# Changes to a minibinder against a clostridial DUF3848 protein

The target is a DUF3848 domain-containing protein from Clostridia, or possibly one domain of it.

Target sequence: MEETIRKELYEKLENELASYKKELESLTAKEIIDKSYETVIKEEVIYLFYPESKEFDLDELKSLKNEKNSLDTLYQGWMDCDMNICELVEDSARDTVEDLARDFKEKQVKKKDKER

Starting binder: SLSPEEKAELRRFLERLIEFAEELIDFARRKIEENAGDPKEVKKYELALPAFKFFKEISKAQLEAV

Every structure and binding effect described here is a computational prediction, not a measurement.

## 1. Phe13Leu

Binder Phe13, in helix 1, packs against target Tyr37, Val40, Ile41 and Ile85. Bearing Phe13Leu, the binder is predicted to bind less strongly. Its placement is uncertain, so the new contacts are unknown, but leucine may fill this hydrophobic patch less fully. The starting binder remains the parent.

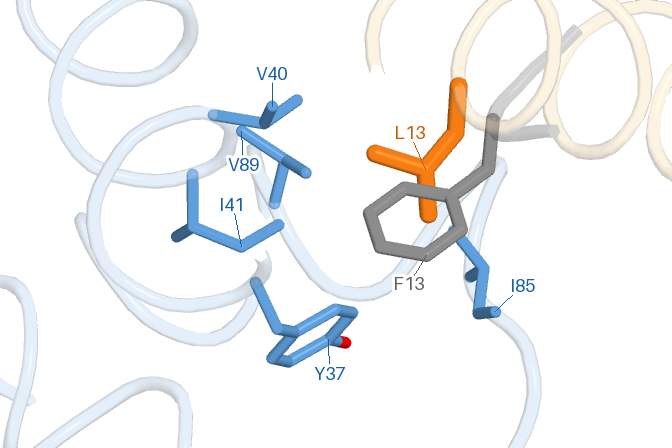
Phe13Leu (old side chain gray, new orange) with target Tyr37, Val40, Ile41, Ile85 and Val89 (blue). Only one of the repeated predictions is pictured each time, with dashes for its possible hydrogen bonds; some don't hold up in repeat predictions, and the text doesn't count them.

## 2. Phe27Trp

Binder Phe27, further along helix 1, rests on target Glu25. In the Phe27Trp variant, predicted recognition of the target improves. Tryptophan keeps that contact and reaches target Ile32, which binder Phe52 now also meets. The larger ring probably buries more nonpolar surface. This design becomes the parent.

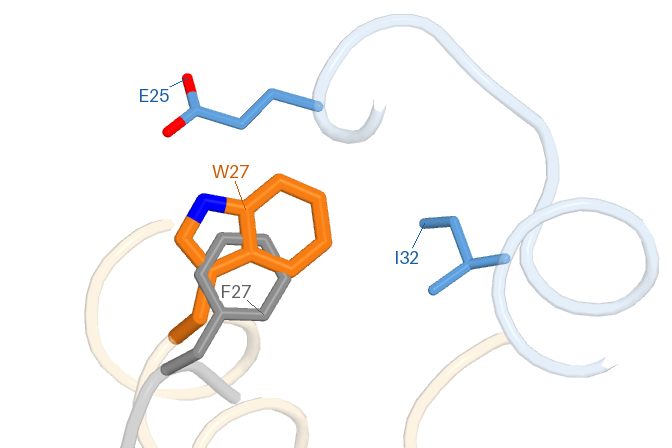
Phe27Trp with target Glu25 and Ile32.

## 3. Glu5Lys + Glu33Ala + Ala48Ser

Binder Glu5 and Glu33, in helix 1, have no lasting target contact, while Ala48, in helix 2, grazes target Ala29. The modelled grip of this variant tightens. The new residues add no contacts, and binder Phe52 loses target Ile32. Shedding negative charge may suit the acidic target, but no change is isolated. All three carry forward.

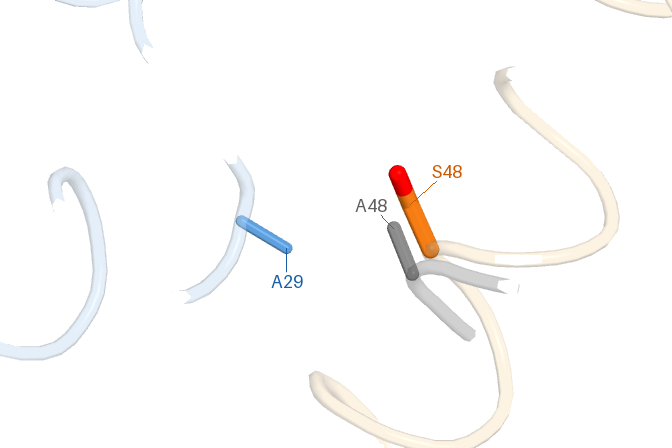
Ala48Ser with target Ala29.

## 4. Glu6Gln + Ile58Ser

Binder Glu6 lies against target Leu88, and Ile58, in helix 2, makes no steady contact. Together, the changes are predicted to strengthen binding. Gln6 keeps Leu88, Ser58 stays free, and binder Arg16 stops packing on target Glu44. The contacts do not explain the gain, though again a negative charge is removed. Both changes join the parent.

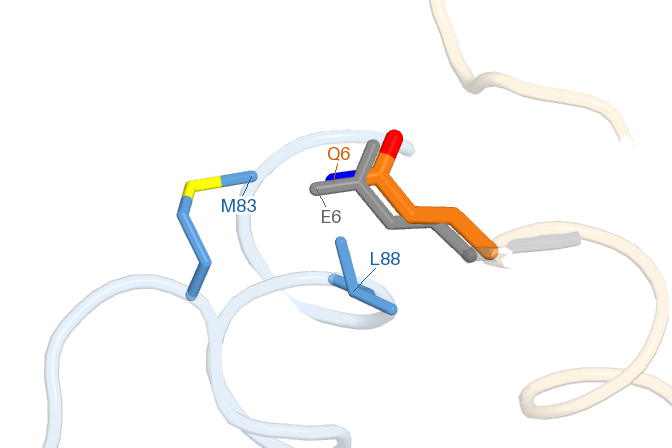
Glu6Gln with target Met83 and Leu88.

## 5. Leu17Tyr

Binder Leu17, midway along helix 1, sits against target Ser36 and Tyr37. The predicted outcome of Leu17Tyr is a large loss of affinity. Tyrosine keeps these partners and adds target Val40, but its rigid ring and polar hydroxyl may fit poorly this central. The parent stands.

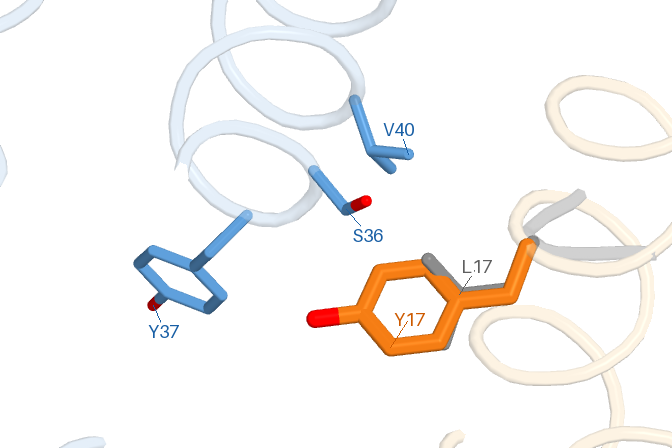
Leu17Tyr with target Ser36, Tyr37 and Val40, the old binder overlaid on the new pose.

## 6. Glu9Phe + Lys43Ala + Glu57Arg

Binder Glu9 brushes target Ile85 and Leu88, while Lys43 and Glu57, in helix 2, have no regular partners. With these substitutions, the binder is expected to bind less strongly. Phe9 packs on target Trp78, Ile85 and Leu88, but binder Leu10 loses target Val89, and Leu17 trades target Tyr37 for Val40. The new ring may disturb how helix 1 sits, though the other changes could contribute. None is kept.

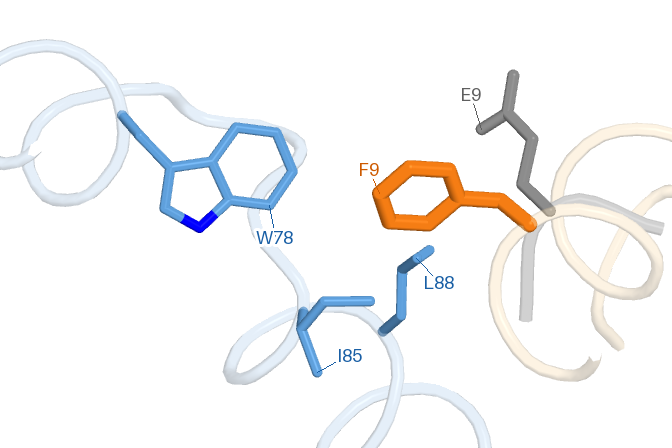
Glu9Phe with target Trp78, Ile85 and Leu88.

## 7. Ala51Leu + Gln62Leu

In helix 2, binder Ala51 lightly touches target Ala29 and Ile33, and Gln62 skims target Tyr37 and Val89. Predicted recognition is far poorer than in the parent. Leu51 packs on Ala29, Leu62 finds no stable partner, and binder Leu17 loses Tyr37. Either leucine could be responsible, and both are dropped.

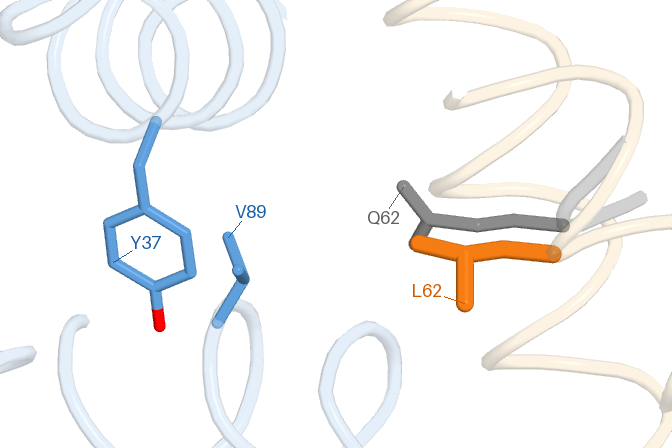
Gln62Leu with target Tyr37 and Val89.

## 8. Arg12Gln + Phe13Leu

Binder Arg12 forms a salt bridge with target Glu44, and the parent's Phe13 covers target Tyr37, Val40, Ile85 and Val89. The computed grip loosens sharply. Neutral Gln12 loses the bridge and Leu13 retains only Tyr37, although binder Leu17 picks up Val40. Lost charge pairing and thinner packing probably both count. The parent is unchanged.

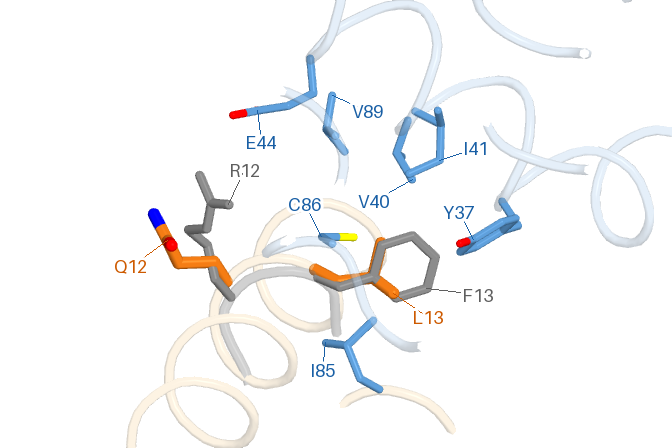
Arg12Gln + Phe13Leu with target residues including Tyr37, Val40, Glu44, Ile85 and Val89.

## 9. Arg12Asp

Here only binder Arg12, the partner of target Glu44, changes. Arg12Asp is predicted to weaken binding greatly. Aspartate makes no steady contact. It is short and negative, so it likely replaces attraction to Glu44 with repulsion. Arg12 stays.

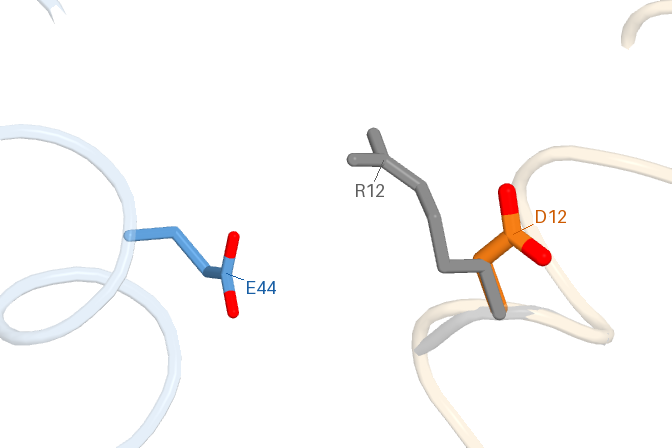
Arg12Asp with target Glu44.

## 10. Ala51Leu + Phe52Ile

Binder Phe52 packs on target Ala29 and Ile33, which neighboring Ala51 only grazes. The prediction for this pair is a steep loss of affinity. Leu51 meets target Lys30 and Ile33, Ile52 keeps only Ala29, and binder Trp27 loses target Glu25. A branched side chain may substitute poorly for the flat ring, but Leu51 is also suspect, given design 7. Neither is adopted.

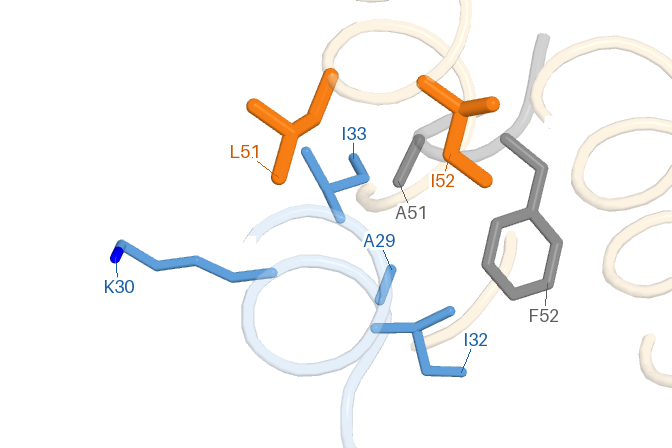
Ala51Leu + Phe52Ile with target Ala29, Lys30, Ile32 and Ile33.

## 11. Arg12His + Phe52Leu

Binder Arg12 pairs with target Glu44, and Phe52 covers target Ala29 and Ile33. Carrying both substitutions, the binder is predicted to bind much less strongly. His12 hydrogen-bonds to Glu44, and Leu52 keeps the old partners. Mostly neutral histidine and smaller leucine may offer weaker versions of the same interactions. The parent is retained.

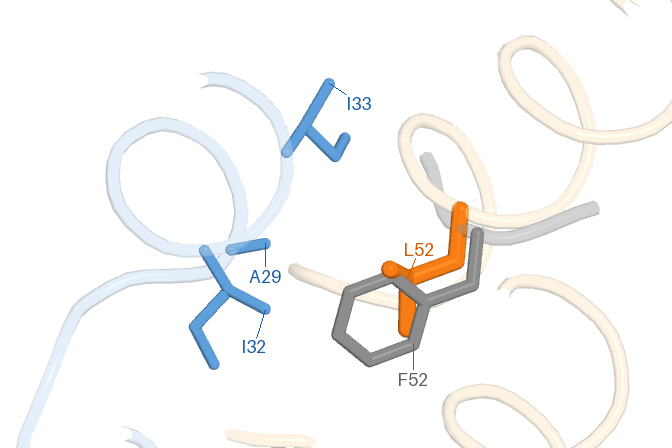
Phe52Leu with target Ala29, Ile32 and Ile33.

## 12. Phe13Met + Phe52Ile

Binder Phe13 rests on the patch around target Tyr37 and Val40, and Phe52 on target Ala29 and Ile33. In this variant, modelled recognition is far poorer. No reliable binding position emerges, so it is only an inference that removing both rings costs too much packing. The design is set aside.

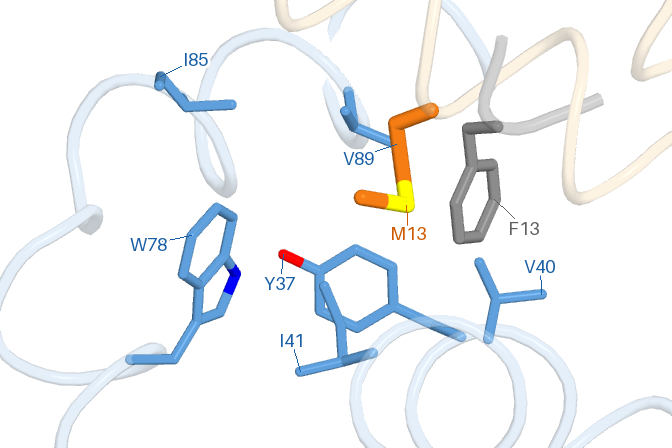
Phe13Met with target residues including Tyr37, Val40, Ile85 and Val89.

## 13. Ser48Leu + Phe52Leu

Binder Ser48 just reaches target Ala29, and Phe52, a helical turn away, packs on target Ala29 and Ile33. The predicted grip loosens greatly. The arrangement is again too uncertain to assign contacts. Crowding at 48 or loss of the ring at 52 could be responsible. The parent stays.

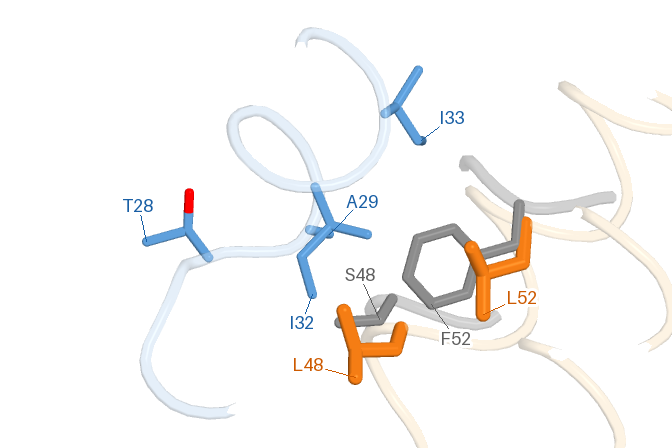
Ser48Leu + Phe52Leu with target Thr28, Ala29, Ile32 and Ile33.

## 14. Arg12Pro + Arg16Leu + Phe20Gly

Binder Arg12 and Arg16 form salt bridges with target Glu44. Arg16 also lies on target Val40, and Phe20 on target Ile32, Ser36 and Thr39. These changes are computed to weaken binding severely.

The binder shifts. Pro12 has no steady contact, Leu16 packs on Glu44, and the Gly20 backbone hydrogen-bonds to it. Binder Glu19 and Glu23 end up near that same negative charge, while binder Phe13, Leu17 and Leu24 each lose packing partners. Proline and glycine probably also destabilize helix 1. Nothing carries forward.

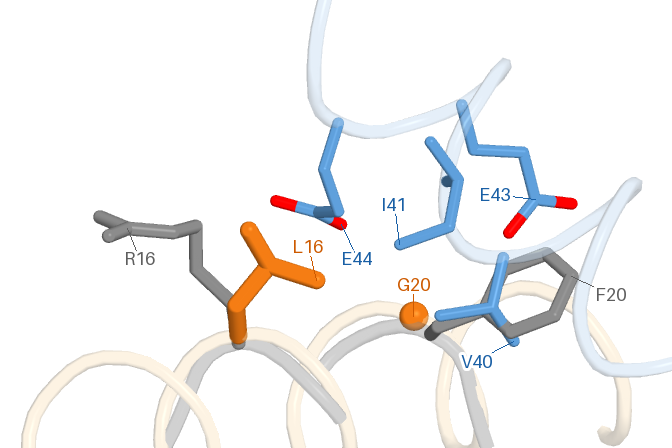
Arg16Leu + Phe20Gly with target Val40, Ile41, Glu43 and Glu44, the old binder overlaid on the new pose.

## 15. Leu2Met + Phe13Leu + Ala51Gln

Binder Leu2, in the opening loop, brushes target Leu88. Phe13 covers target Tyr37, Val40, Ile85 and Val89, and Ala51 grazes target Ala29 and Ile33. The predicted outcome is essentially no change in affinity.

Met2 stays marginal, Leu13 keeps Tyr37 and Ile85, and Gln51 packs on Ala29. Binder Leu17 and Phe20 gain Val40, while Leu10 loses Val89 and Leu17 loses Tyr37. This repacking, or the accompanying changes, may offset the cost of Leu13 seen in design 1. The parent is not replaced.

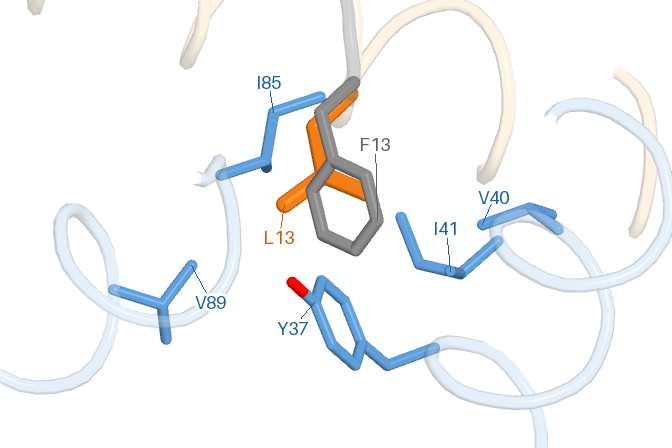
Phe13Leu with target Tyr37, Val40, Ile41, Ile85 and Val89.

## 16. Phe13Leu + Phe55Trp

Binder Phe13 occupies the patch around target Tyr37, and Phe55, in helix 2, packs on target Ile33 and Ser36. With this pair, the binder is expected to bind less strongly.

The pose shifts, with Leu13 on target Tyr37, Val40, Ile41 and Ile85, and Trp55 adding a hydrogen bond to Ser36. Binder Gln6 and Glu9 reach target Asn84 and Cys86, respectively, but Leu10 loses target Val89. The new contacts apparently do not make up for the missing ring at 13, and the effect of Trp55 alone is unknown. Neither change is kept.

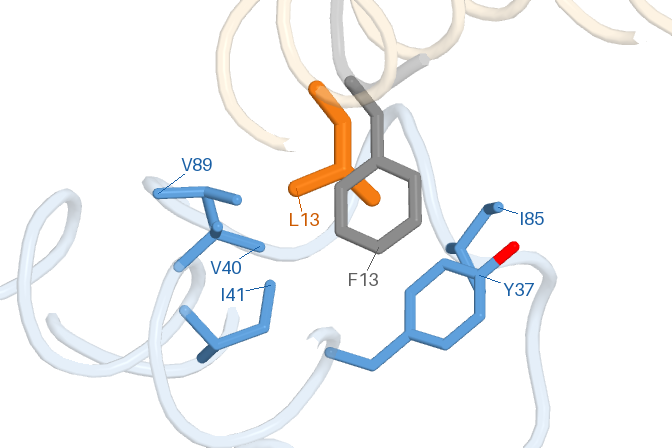
Phe13Leu with target Tyr37, Val40, Ile41, Ile85 and Val89.

## 17. Leu24Trp + Ala51Gln

Binder Leu24, in helix 1, packs on target Ile32, and Ala51 skims target Ala29 and Ile33. Predicted recognition improves over the parent. Trp24 spreads across target Leu24, Glu25 and Ile32, and Gln51 settles on Ala29. Binder Phe52 regains Ile32 as Trp27 gives it up. Broader coverage of this edge plausibly helps, though the credit cannot be divided. Both changes are kept.

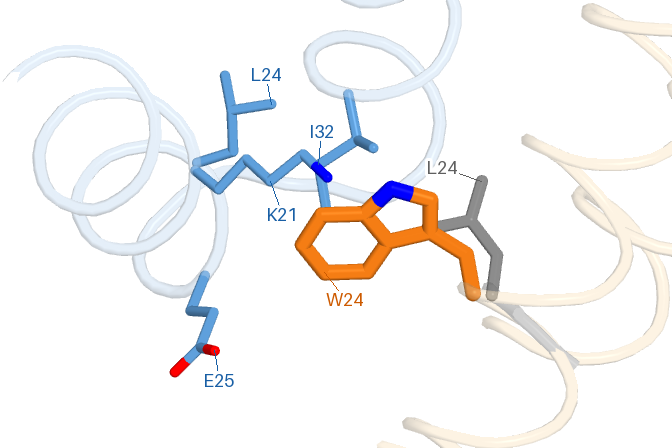
Leu24Trp with target Lys21, Leu24, Glu25 and Ile32.

## The final design

Design 17 is the best overall, with a confidently modelled interface and much stronger predicted binding than the starting binder. It carries Glu5Lys + Glu6Gln + Leu24Trp + Phe27Trp + Glu33Ala + Ala48Ser + Ala51Gln + Ile58Ser.

Final binder: SLSPKQKAELRRFLERLIEFAEEWIDWARRKIAENAGDPKEVKKYELSLPQFKFFKESSKAQLEAV

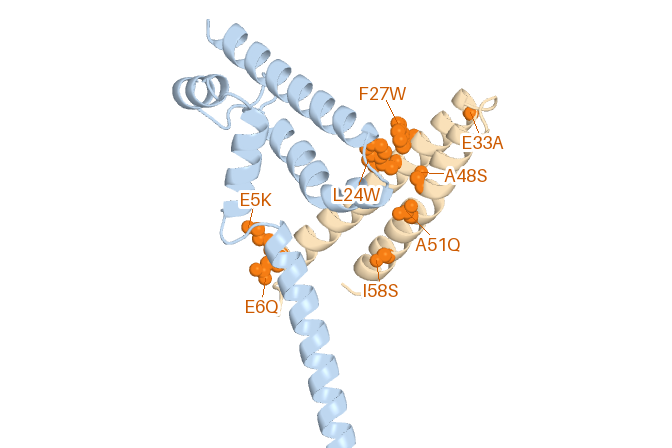
The final complex, with the target pale blue, the binder pale orange and side chains that differ from the start as orange spheres.

## What the target wants

The predictions favor a largely aromatic binding face. Binder Phe13 covers target Tyr37, Val40, Ile85 and Val89, flanked by Leu10 and Leu17. Binder Phe20, Phe52 and Phe55 cover the stretch from target Ala29 to Thr39. At the edge near target Glu25 and Ile32, tryptophan is favored at binder position 27, and at 24 when paired with Gln51.

Positive side chains suit the acidic patch. Binder Arg16 bridges target Glu43 and Glu44, and every design replacing Arg12 fares much worse, although its salt bridge is not among the final model's contacts. Designs shedding glutamates at 5, 6 and 33 improve, always alongside other changes.

The predictions argue against aspartate at binder position 12, tyrosine at 17 and, usually, a nonaromatic residue at 13. On the evidence of combined changes only, they also disfavor leucine at 51, losing the ring at 52, and proline or glycine within helix 1.